# Minibinder design against a DUF1579 domain-containing protein

The target is a DUF1579 domain-containing protein from Micromonosporaceae.

Target sequence: MPRPSSLAVGAAFLADGPADGVDLSLFGQFTGSWALDCTEYDPDGSSSVRRGEWHFGYALAGRATTDVWILPGVEHGVSVRFPDPGAGPGIWRSTWVGPGRHRTHTFRAARVGEQIVLDGGDLRWTFSDIGANEFRWRNEARQPDGTWHVQQTFQVWRQA

Starting binder sequence: MADLTPEEREILEAMQDALIELRRQLREEYEAGGDGDAFDEDQREILADIEATLRAMEEFFES

Structure prediction before any mutation:
């Protein structure tokens, strides 16, 4: 049927669903395609908005989820995410790679209340206001005084 | 037959890089653990899946 253009070559490496006995629901709930508005905040307080897309699926023989977010003509990022039971129940490992192969971040991810929080030390990424057809996302950087500065937010909505 | 655009190739290479980093992390943890408990079985399976996927990707990209 449809071939996702950004993942067309990757289709041979993707999986149709979770492997037997593997609970991938934390990130598997997002499977499918989404549109987003990315708001980027500059240090001077100004901001800009760009339209992007985000696509979630399964990988690694159904033991992981993977996703690609894309700001066309600007940048992209790929994540591979899987449960990490050695770190504790409900904890996931999530590794993101950005453009140019220079930027790699690994997070511990877990549900915190109604949100999903990815702890990367001085970086914190959060999925919030999660519904079946919409959610919000934010990227925060720890400041020297211990507070968090919002670098980016996404408003995200499911596409067909 | 589908050809890769430069953007598609970059995305697939980013996926490859994520798997390479995960392989490095898991190999290091597996060797540091040393005890061979039940957690090692789960780590071995994930690591094996990563290894197999990386072999397939490397064969796809080049000789």

All structures and binding effects here are computed predictions, untested by experiment.

Step 1. A56->I replaces an alanine in the binder's second helix that has no stable target contact. The mutation boosts predicted affinity. I56 packs against target P4 and V9, so the larger side chain probably fills unused hydrophobic space. Other contacts rearrange, with target V9 trading binder L12 for M57. This design becomes the reference, the running best on which further replacements are made and judged.

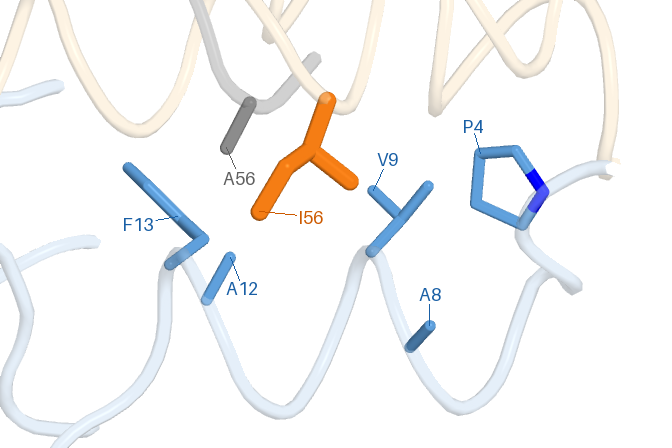
A56->I near target P4, V9 and F13, with the old side chain gray, the new one orange and target residues blue. These views use one predicted model apiece and draw its polar contacts as dashes; a bond that most other predictions lack is treated as absent in the text.

Step 2. L4->F + E10->H + Q25->S changes a loop leucine touching target S6, a glutamate against target H76 and a glutamine hydrogen-bonded to target R93 and T106. Note on this trio: predicted binding drops sharply. No reliable bound arrangement emerges. Serine may be too short for the glutamine's hydrogen bonds, but its effect is not isolated.

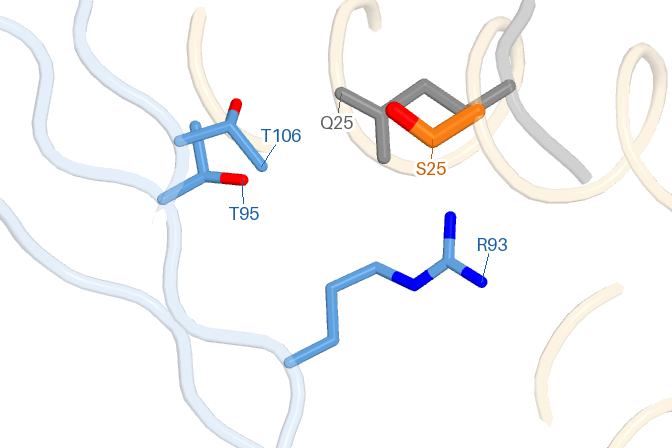
Q25->S near target R93, T95 and T106.

Step 3. I11->N + M15->I + F60->Y alters three nonpolar residues: I11 meets target V68, I70 and H76, M15 meets target V78, and F60 covers target P4, S5, S6 and V9. I'd call the set neutral for predicted binding. N11 keeps only target H76, adding a hydrogen bond; I15 also reaches target F13; and Y60 retains the ring's partners. Gains may offset losses, and the reference stands.

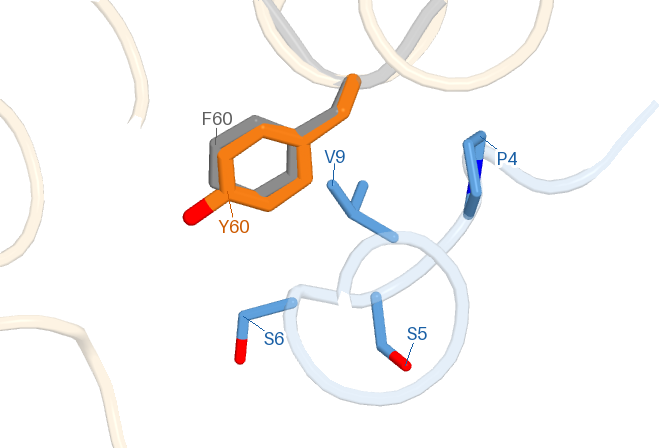
F60->Y near target P4, S5, S6 and V9.

Step 4. In D17->K + I46->E + T53->M, the aspartate touches target V97 and forms a salt bridge with target R101. The isoleucine contacts target R63 and F82, while the threonine touches target F13 and hydrogen-bonds to the backbone of target A12. With these replacements, predicted binding suffers severely, and the binder cannot be placed with confidence. Charge reversal beside target R101 or a new charge against target F82 could contribute.

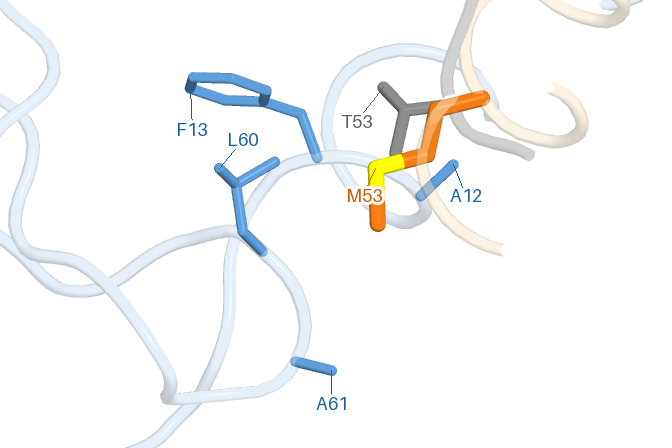
T53->M near target A12, F13 and L60.

Step 5. D17->Q + E21->D + F60->I neutralizes the partner of target R101, shortens a residue touching target T104 and removes the ring beside target P4 and V9. The combination greatly compromises predicted affinity. Without a dependable model of the complex, losing the ring is only one possible cause.

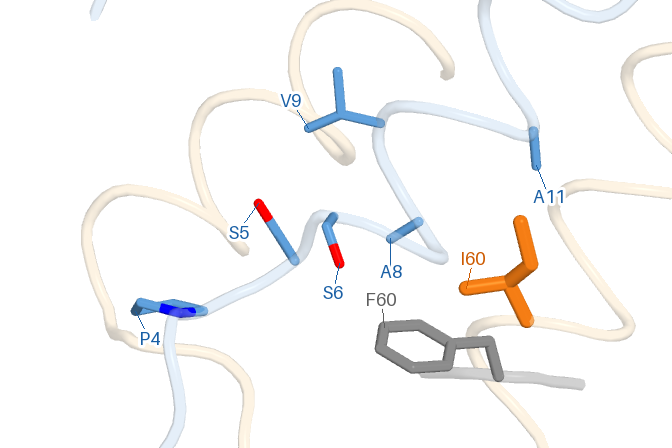
F60->I near target P4, S5, S6 and V9.

Step 6. E8->Q removes a first-helix charge that makes no lasting target contact. Note on E8->Q: predicted binding stays put, as does the reference. Glutamine also finds no steady partner, which probably explains the indifference.

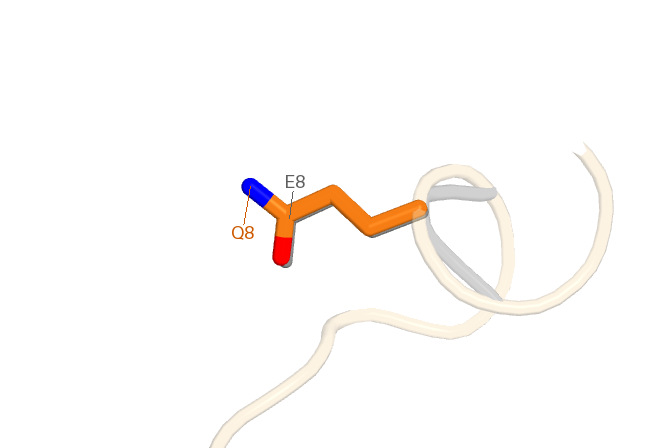
E8->Q, with no target residue near enough to draw.

Step 7. E10->N + I11->L + E13->W changes both residues resting on target H76 and one grazing target R101. I'd call this a loser for predicted binding. W13 now packs against target R101, but N10 only brushes target H76, L11 loses target I70, and binder A14 leaves target V97. Looser first-helix packing may outweigh the gain.

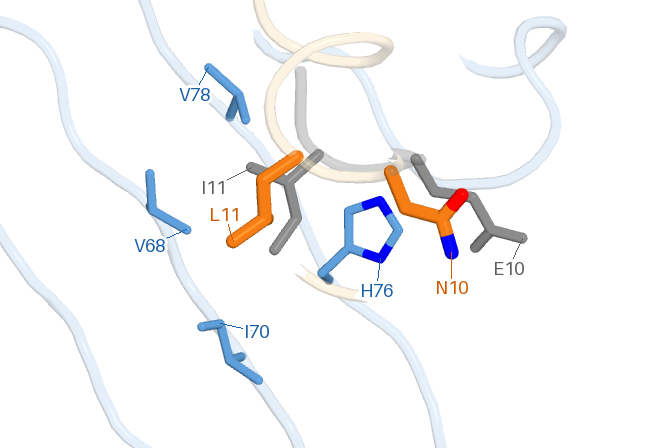
E10->N + I11->L near target V68, I70 and H76.

Step 8. D17->R + T53->E + F60->Y revisits the residues facing target R101, F13 and V9, respectively. Here, predicted binding suffers. The binder shifts: R17 hydrogen-bonds to the backbone of target G98, E53 meets target F13 and L60, and both I56 and Y60 leave target P4 and V9. Since tyrosine stays seated in step 3, the new charges are likelier causes.

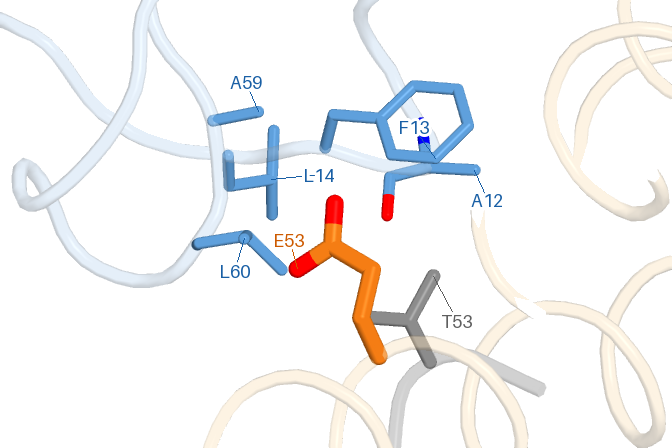
T53->E near target A12, F13 and L60.

Step 9. I11->A + F39->L + E45->D trims the isoleucine against target V68, I70 and H76, a loop residue without a steady partner, and a glutamate paired with target R63. These mutations heavily compromise expected affinity. D45 keeps the salt bridge and L39 remains free, while A11 merely grazes target V78. Lost packing at binder position 11 is the likeliest explanation, though not isolated.

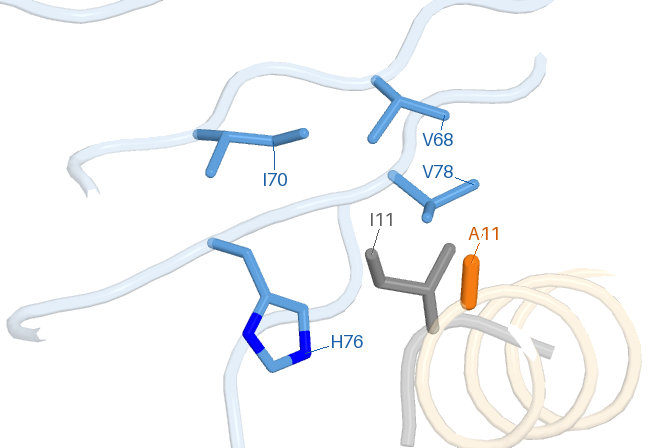
I11->A near target V68, I70, H76 and V78.

Step 10. I46->V shortens a second-helix residue lying against target R63 and F82. Note on I46->V: modeled binding holds about level. Valine keeps both partners, suggesting that the extra carbon is dispensable. The reference retains isoleucine.

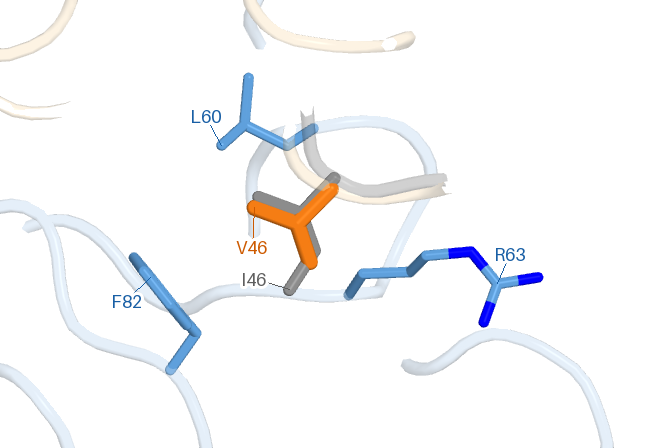
I46->V near target L60, R63 and F82.

Step 11. E7->F replaces a first-helix glutamate that skims target I70 through G73. I'd call it neutral for predicted binding. F7 packs against target I70 and H76, but binder I11 loses target I70, so the ring may simply exchange one contact for another. It is not carried forward.

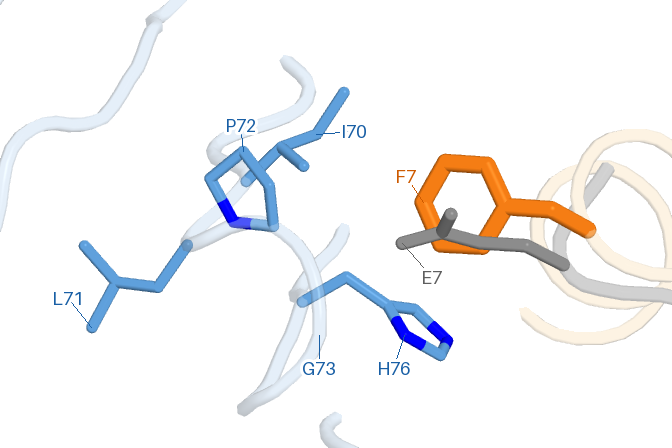
E7->F near target I70, P72 and H76.

Step 12. F60->V removes the ring covering target P4, S5, S6 and V9. On the matter of this replacement, predicted binding suffers. Valine reaches only target S5 and V9, and binder I56 loses target P4. A broad ring seems to help seat this end of the second helix.

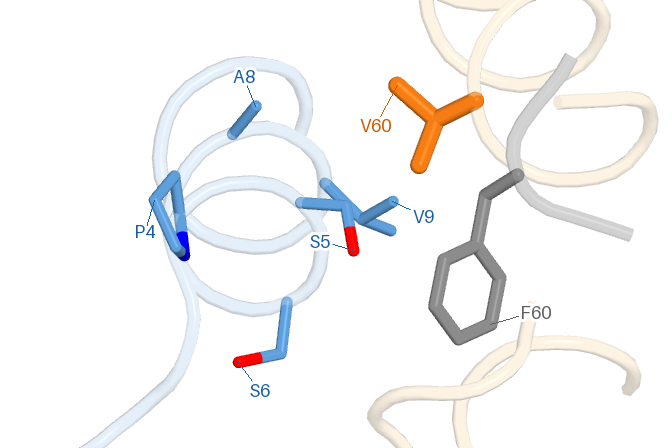
F60->V near target P4, S5, S6 and V9.

Step 13. D17->E lengthens the acid touching target V97 and paired with target R101. The mutation spares predicted affinity. E17 touches both but loses the salt bridge, suggesting that this pairing is not essential. The reference is unchanged.

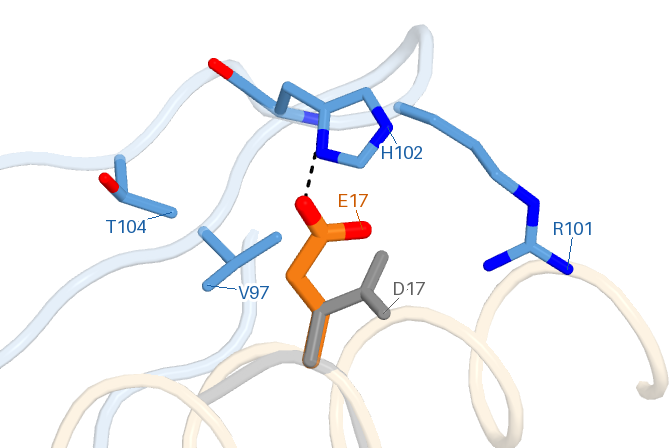
D17->E near target V97, R101 and H102.

Step 14. L22->W enlarges a first-helix leucine set against target strand residues V80, F82, R93 and T95. Note on L22->W: predicted binding falls steeply. Tryptophan keeps all but target R93, so contacts alone hardly explain the size of the drop. The rigid ring is plausibly too bulky here.

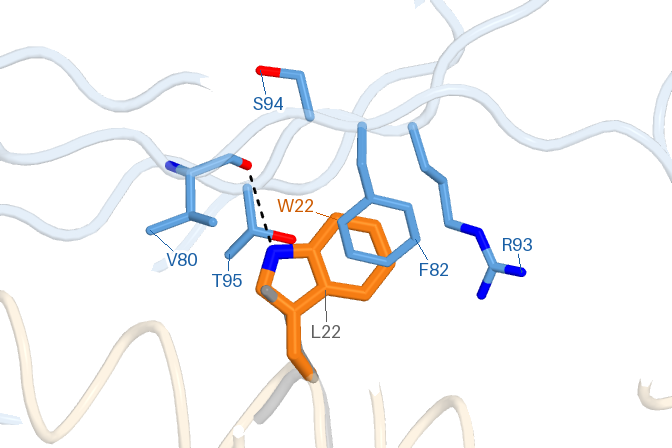
L22->W near target V80, F82, R93 and T95.

Step 15. E10->G removes a side chain resting on target H76. I'd call it neutral for modeled binding. The glycine backbone hydrogen-bonds to that histidine, perhaps compensating for the lost packing. The reference keeps glutamate.

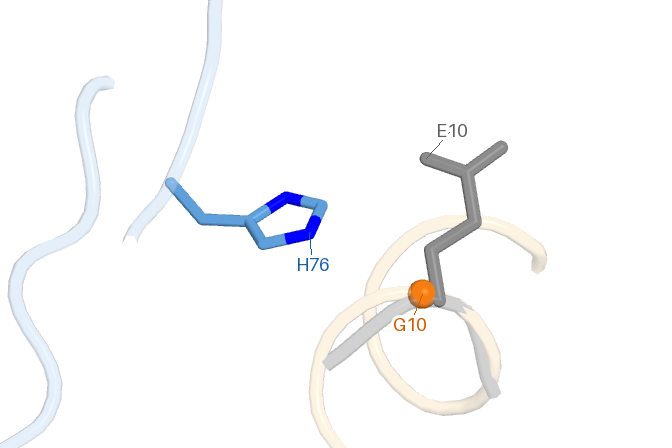
E10->G beside target H76.

Step 16. D17->W + A18->L + T53->I replaces the acid at target V97 and R101, an alanine touching target V97, and the threonine at target A12 and F13. As for this set, predicted binding improves, and it becomes the reference. W17 lies against target V97 and H102, L18 spans target V78, S79, V80, T95 and V97, and I53 packs against target A12 and F13. Added hydrophobic burial probably outweighs the lost salt bridge, hydrogen bond and some neighboring packing, though no single replacement can take the credit.

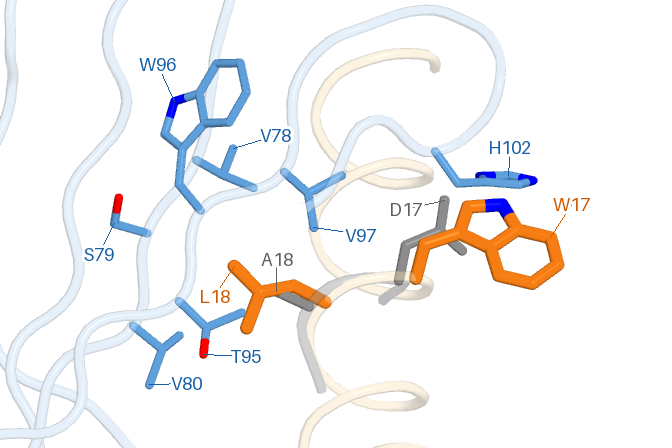
D17->W + A18->L near target V78, V80, T95, V97 and H102.

The best design overall carries D17->W + A18->L + T53->I + A56->I and is predicted to bind far better than the start, with a confidently modeled interface.

Final binder sequence: MADLTPEEREILEAMQWLLIELRRQLREEYEAGGDGDAFDEDQREILADIEAILRIMEEFFES

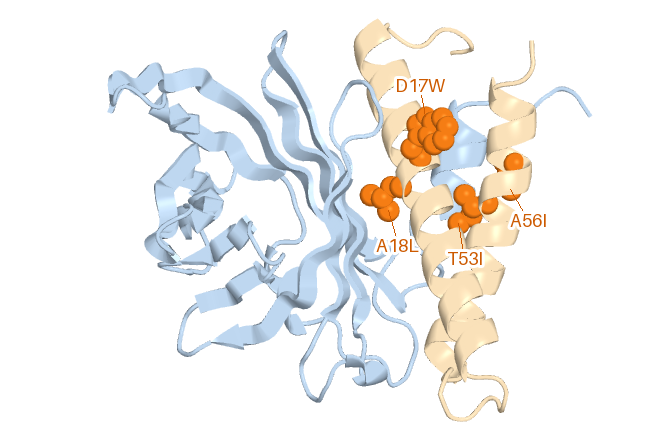
The final complex, with the target pale blue, the binder pale orange and side chains that differ from the start as orange spheres.

The predictions favor hydrophobic coverage of two target surfaces. On the target's strands, the binder's first helix supplies I11, M15, W17, L18 and L22. An aromatic at 17 and a larger aliphatic at 18 are supported as a set with I53, while leucine suits 22 far better than tryptophan. On the target's N-terminal segment, from P4 to F13, the second helix does best with branched aliphatics at 53 and 56 and an aromatic ring at 60.

Binder position 46 accepts isoleucine or valine against target F82. Polar contacts in the final model include binder Q25 with target R93 and T106, binder E29 with target R93, and binder D42 with target R63, though none is tested alone. Binder positions 7, 8 and 10 tolerate the single replacements tried.

The predictions argue directly against tryptophan at binder position 22 and valine at 60. Less certainly, because the evidence comes from combined replacements, they disfavor alanine at 11, serine at 25, a positive charge at 17 and an acid at 46 or 53.